# Antibody variants against a Lachnospiraceae mRNA interferase

Target, an mRNA interferase from Lachnospiraceae (residues unprefixed): MLVVQRGDIYLADLGEGVGSEQRGERPVLIVQNNKGNIFSPTVTVLPITTKIHKSEGMPTHVIIDDLKVLTEKSAIMAEQITTIDKTKLIRKLGILDKQFMSKVVNPKLLIQLGFYVEDKKEWRKHY

Starting antibody Fv (heavy chain H: and light chain L:, each numbered sequentially): VH: QVQLVQSGAEVKKPGASVKVSCKASGYTFTSDAIHWVRQAPGQGLEWMGYIDPKTGGTKYAQNFQDRVTMTRDTSISTAYMELSRLRSDDTAVYYCARVGNWDTFSGGLLYWGQGTTVTVSS VL: DIVMSQSPSSLSASVGDRVTITCKSSESLADPDDGESFLAWYQQKPGKSPKLLIYWGSKRESGVPDRFSGSGSGTDFTLTISSLQPEDFATYYCQQVYNAFTFGQGTKLEIK

All structures and shifts in binding described here came from computation, and none was measured.

Step 1. H:F105M and L:D31Q together ranked worse than the starting design. In CDR-H3, H:Phe105 had rested against the target's Asn33, Lys35 and Gly36, while L:Asp31 in CDR-L1 had formed a hydrogen bond to Asn34 and a salt bridge with Lys35. The variant could not be placed reliably, so its contacts were unknown. Losing a negative charge beside Lys35 may have hurt, but either replacement could have been responsible. The start remained the working design.

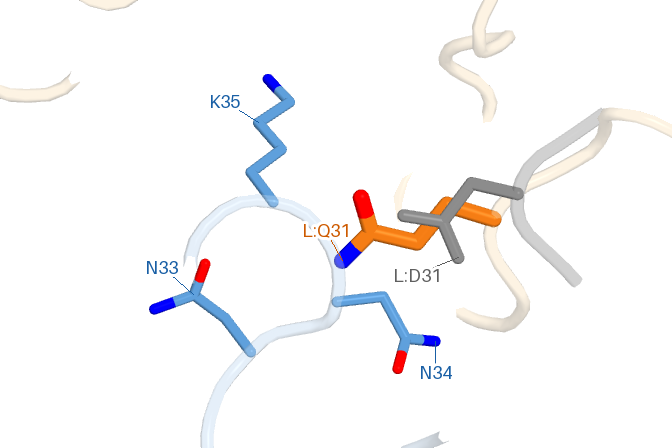
L:D31Q near target Asn33, Asn34 and Lys35, with the old side chain gray, the new one orange and target residues blue. The close-ups each come from a single predicted structure, whose polar contacts are dashed; only those that persist from model to model count as bonds in the text.

Step 2. L:W56Q, in CDR-L2, had a negative predicted effect and was dropped. The tryptophan had lain against target Lys35 and Phe39, and no dependable model of the complex emerged with glutamine. A flexible, polar amide was probably a poor substitute for a flat surface that could cover both a lysine's hydrocarbon stem and a phenyl ring.

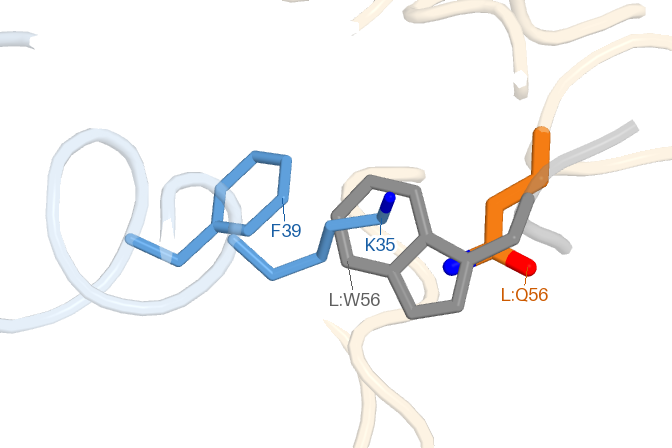
L:W56Q beside target Lys35 and Phe39.

Step 3. With L:Y98L, in CDR-L3, the variant ranked better and became the working design. Tyrosine had touched target Val3 and hydrogen-bonded to Gln5, whereas leucine settled against Met1 and Leu2. L:Pro32 also gained contact with Leu2 and L:Phe38 with Lys35, while L:Asn99 lost Val3. Matching an aliphatic side chain to the target's hydrophobic N-terminus apparently outweighed the lost hydrogen bond.

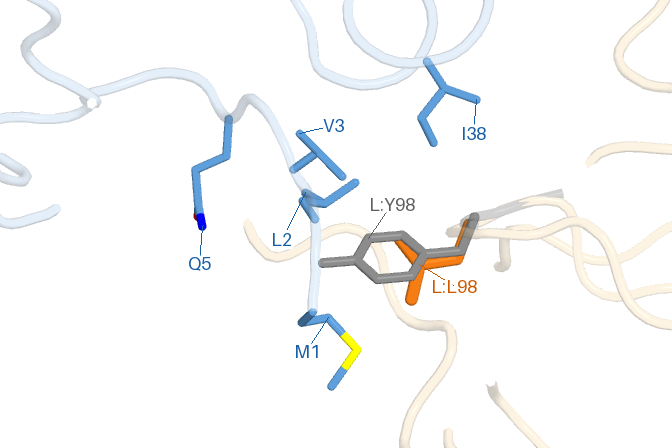
L:Y98L with target Met1, Leu2, Val3, Gln5 and Ile38.

Step 4. L:S28Y left the ranking about the same and was not kept. Neither serine nor tyrosine made a lasting target contact from this CDR-L1 position, so the added ring seemed to have nothing to engage. Nearby, L:Phe38 lost its contact with target Asn34 at no evident cost.

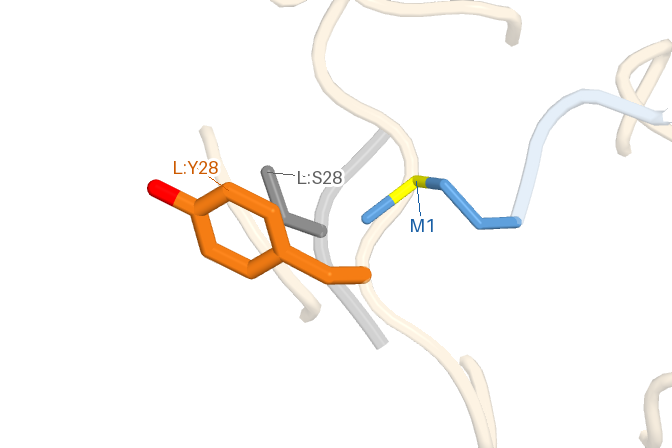
L:S28Y shown with target Met1.

Step 5. The pair L:W56M and L:F101I was roughly neutral, leaving the working design unchanged. L:Met56 still reached target Lys35 but no longer Phe39. In CDR-L3, L:Phe101 had touched Ile38 and Phe39, and isoleucine held neither. H:Val99 also lost Phe39, although L:Phe38 picked it up. That new contact, and the hydrophobic character of both replacements, may have cushioned the losses.

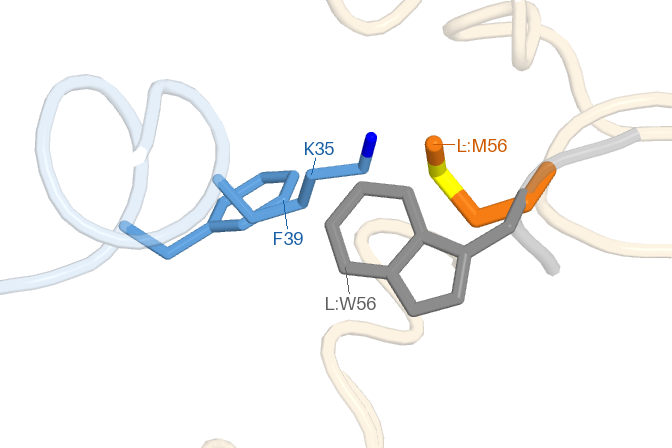
L:W56M beside target Lys35 and Phe39.

Step 6. L:S28K made no appreciable difference to the ranking and was set aside. Like serine, lysine found no stable partner on the target, and L:Phe38 again lost Asn34. With both a ring and a positive charge tolerated, this position appeared to lie outside the interface.

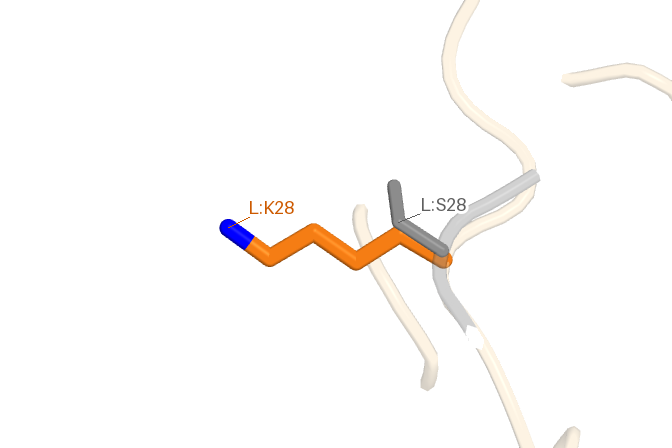
L:S28K, with no target residue near enough to be drawn.

Step 7. For L:D34W, the predicted effect was strongly negative, and the aspartate stayed. From CDR-L1 it had formed a salt bridge with target Lys35. The variant's placement was too uncertain to read new contacts from it. Tryptophan removed the charge and added considerable bulk, either of which could have disturbed the acidic cluster around that lysine.

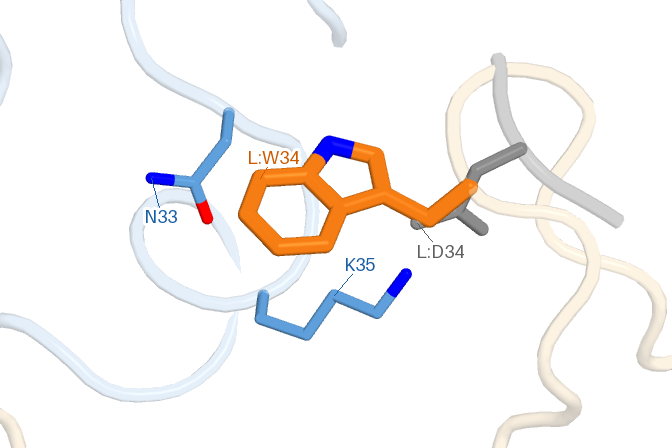
L:D34W laid onto the earlier design's pose, with target Asn33 and Lys35.

Step 8. H:W102S, in CDR-H3, ranked about level with the working design and was not adopted. Tryptophan had leaned on target Gly36, whereas serine made no persistent contact. Despite its size, the ring evidently added little, a reminder that a residue can touch the target without carrying the interface.

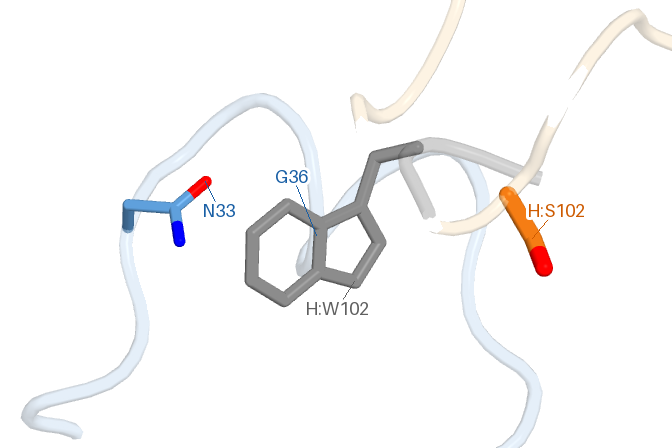
H:W102S near target Asn33 and Gly36.

Step 9. L:W56Y had a positive predicted effect and was carried forward. Tyrosine covered target Lys35 and Phe39, as tryptophan had, and elsewhere H:Lys54 came into contact with Asp85. The unchanged local contacts did not explain the gain. Taken with the glutamine and methionine variants, the result suggested that this site suited a largely nonpolar side chain, with the smaller aromatic perhaps fitting more comfortably.

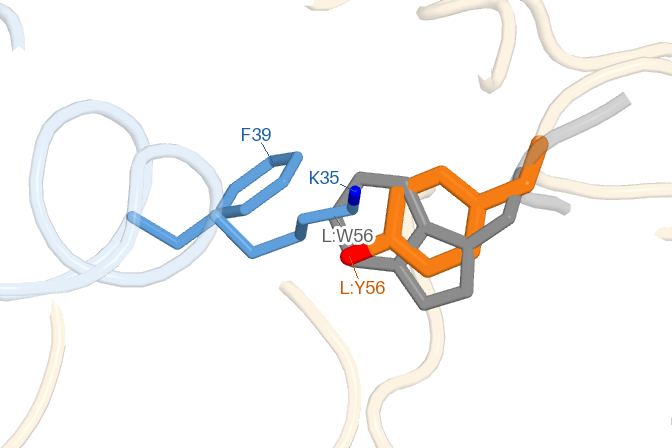
L:W56Y beside target Lys35 and Phe39.

Step 10. H:D52Y combined with L:E36Q ranked better, and both entered the working design. In CDR-H2, H:Asp52 had only grazed target Pro41, and in the starting design it had sat near the like charge of Asp85. Tyrosine lay against Ser40 and Pro41 and hydrogen-bonded to Lys86 and the Ser40 backbone. L:Gln36 stayed against Lys35, trading a salt bridge for a hydrogen bond. Meanwhile, H:Lys54 lost its packing and salt bridge with Asp85, and H:Thr55 lost Thr87. The tyrosine's contacts offered a plausible explanation, but neither replacement was tested alone.

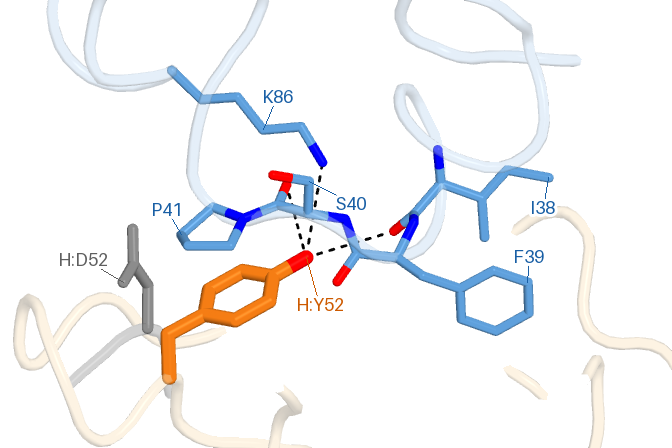
H:D52Y with target Ile38, Phe39, Ser40, Pro41 and Lys86.

Step 11. The predicted effect of L:E27Q with L:Y56W was negative, so neither was retained. In CDR-L1, L:Glu27 had hydrogen-bonded to the backbone of target Met1, a residue that glutamine scarcely reached. L:Trp56 met the same Lys35 and Phe39 as tyrosine. The result agreed with the preference for tyrosine in step 9, though the lost hydrogen bond may also have counted.

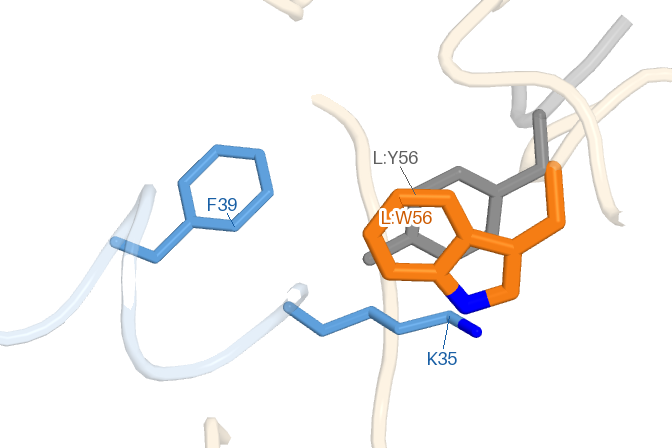
L:Y56W beside target Lys35 and Phe39.

Step 12. L:L98I produced essentially no change in rank, and leucine was retained. Both isomers nestled against target Met1 and Leu2. This patch therefore seemed to favor an aliphatic side chain of about this size, with little regard for where it branched.

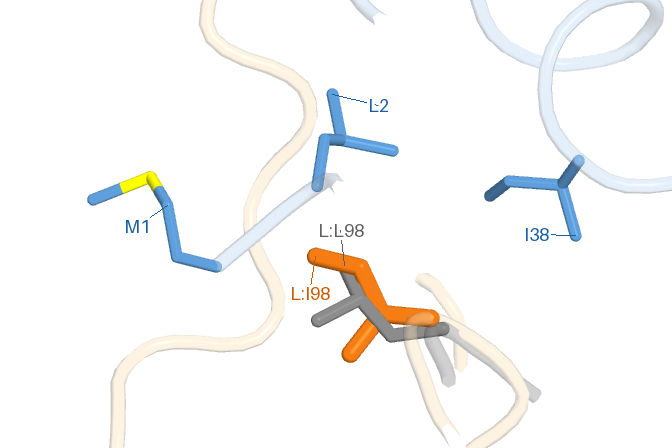
L:L98I with target Met1, Leu2 and Ile38.

Step 13. L:F101S ranked far worse and was discarded. Phenylalanine had pressed against target Ile38 and Phe39, and serine engaged neither. Yet isoleucine had lost the same contacts in step 5 without a clear penalty, albeit in a different background and alongside another replacement. Lost contacts alone were thus an incomplete explanation. Hydrophobic bulk here may have supported the neighboring loops, a role that isoleucine could fill and a small polar residue could not.

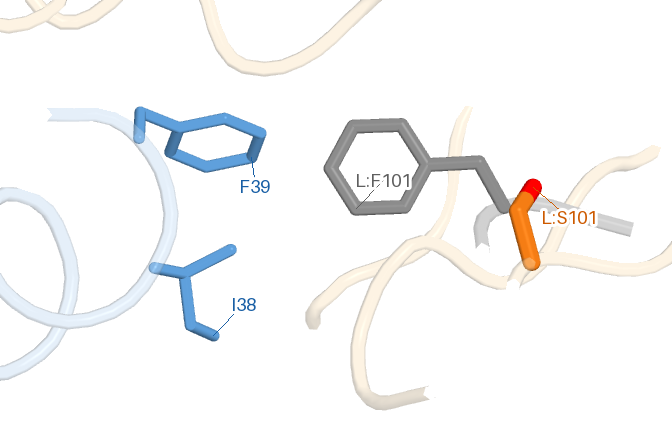
L:F101S near target Ile38 and Phe39.

Step 14. Together, H:Y52W and H:T55S had a positive predicted effect and joined the working design. Tryptophan gave up the tyrosine's hydrogen bonds but spread across target Phe39 as well as Ser40 and Pro41. H:Thr55 had rested on Asp85, whereas serine only brushed Asp85 and Thr87. Broader nonpolar coverage may have been worth more than the hydrogen bonds, and the smaller neighbor may have made room, but their contributions could not be separated.

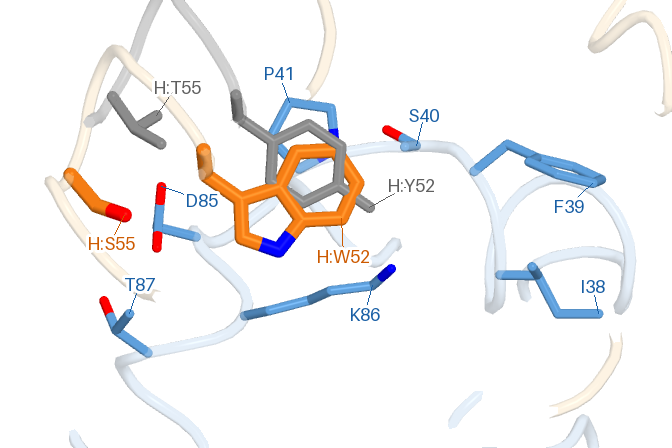
H:Y52W and H:T55S with target Ile38 to Pro41 and Asp85 to Thr87.

Step 15. After H:F105V the ranking held about steady, and the working design kept phenylalanine. That ring had spanned target Lys35, Gly36, Phe39 and Ser40, while valine made only glancing contact with Lys35. The contacts did not explain why so much packing could be given up so cheaply.

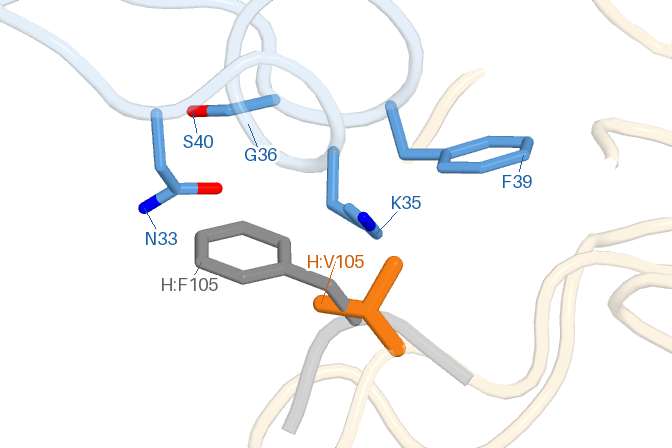
H:F105V with target Asn33, Lys35, Gly36, Phe39 and Ser40.

Step 16. L:P32Q, in CDR-L1, had a large negative predicted effect and was rejected. Glutamine preserved the backbone hydrogen bond to target Lys98 but lost the proline's contact with Leu2. The changes spread: L:Glu27 lost its bond to Met1, and L:Asp31 let go of Asn34. New contacts from L:Asp33 to Asn34 and from H:Trp102 to Ser40 did not compensate. Because proline restricts the backbone, it had probably held the loop in a shape that positioned several neighbors at once.

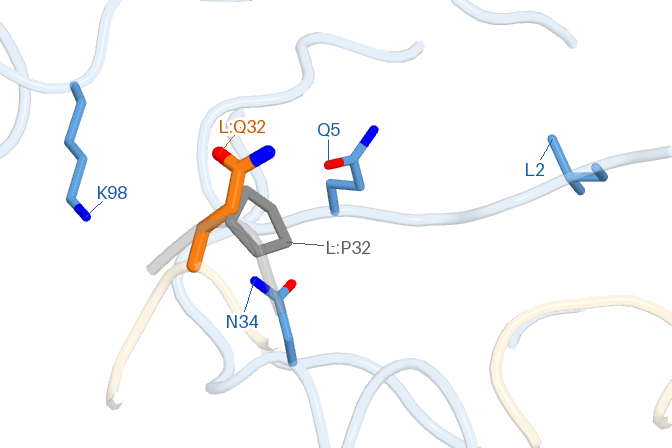
L:P32Q with target Leu2, Gln5, Asn34 and Lys98.

Step 17. The variant carrying H:F105L and L:F38L ranked far worse and was not taken forward. H:Leu105 kept only target Lys35, losing Gly36, Phe39 and Ser40. In CDR-L1, L:Phe38 had touched Asn34, Lys35 and Ile38, but leucine reached only Ile38. Since valine had been tolerated in place of H:Phe105, losing the light-chain ring was the likelier cause, although L:F38L was never tried alone.

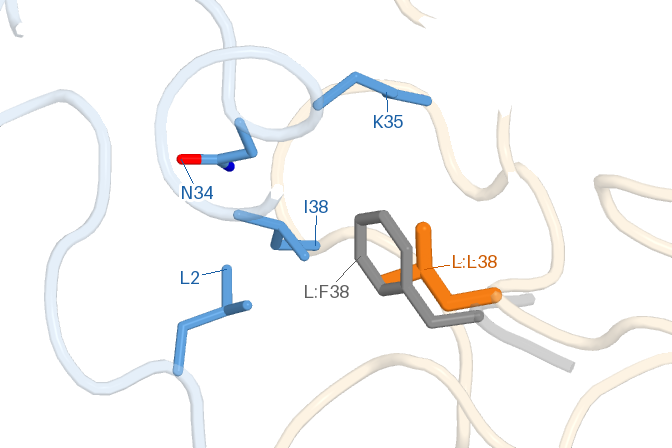
L:F38L with target Leu2, Asn34, Lys35 and Ile38.

The best design overall was the one reached in step 14, which ranked far better than the start and had a confidently predicted interface. Relative to the start, it carried H:D52W, H:T55S, L:E36Q, L:W56Y and L:Y98L.

Final sequence: VH: QVQLVQSGAEVKKPGASVKVSCKASGYTFTSDAIHWVRQAPGQGLEWMGYIWPKSGGTKYAQNFQDRVTMTRDTSISTAYMELSRLRSDDTAVYYCARVGNWDTFSGGLLYWGQGTTVTVSS VL: DIVMSQSPSSLSASVGDRVTITCKSSESLADPDDGQSFLAWYQQKPGKSPKLLIYYGSKRESGVPDRFSGSGSGTDFTLTISSLQPEDFATYYCQQVLNAFTFGQGTKLEIK

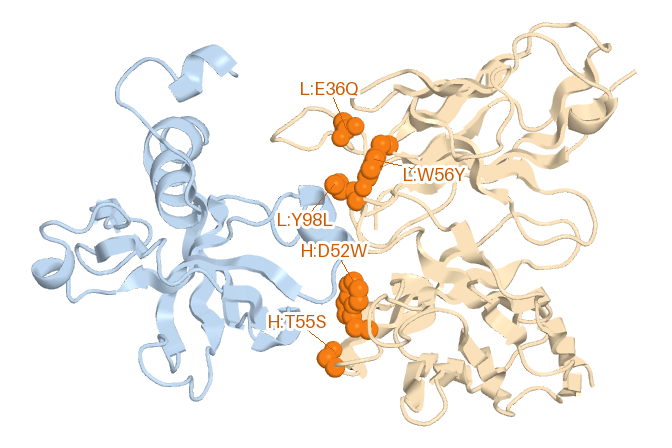
The whole final complex, with the target pale blue, the binder pale orange and side chains that differ from the start as orange spheres.

On this target, the predictions favored a binder that surrounded the stretch from Asn34 to Pro41 with polar groups at one end and hydrophobic surfaces at the other. Target Lys35 was met by the negative charges of L:Asp31 and L:Asp34, with neutral L:Gln36 acceptable beside them, while L:Asp31 and L:Asp33 hydrogen-bonded to Asn34. The rings of L:Phe38, L:Tyr56 and L:Phe101 between them covered Lys35, Ile38 and Phe39. A large aromatic, H:Trp52, was favored over Phe39 to Pro41 when paired with the small H:Ser55. At the target's N-terminus, the preference was for L:Leu98 or an isoleucine in its place, along with the rigid L:Pro32.

The predictions weighed most heavily against swapping L:Asp34 for a bulky uncharged residue, making L:Phe101 small and polar, replacing L:Pro32 with flexible glutamine, and shrinking L:Phe38 and H:Phe105 together. They also disfavored a polar amide in place of the ring at L:Tyr56. They were largely indifferent to the single replacements tried at L:Ser28, H:Trp102 and H:Phe105, which made those positions the most plausible places to allow variation.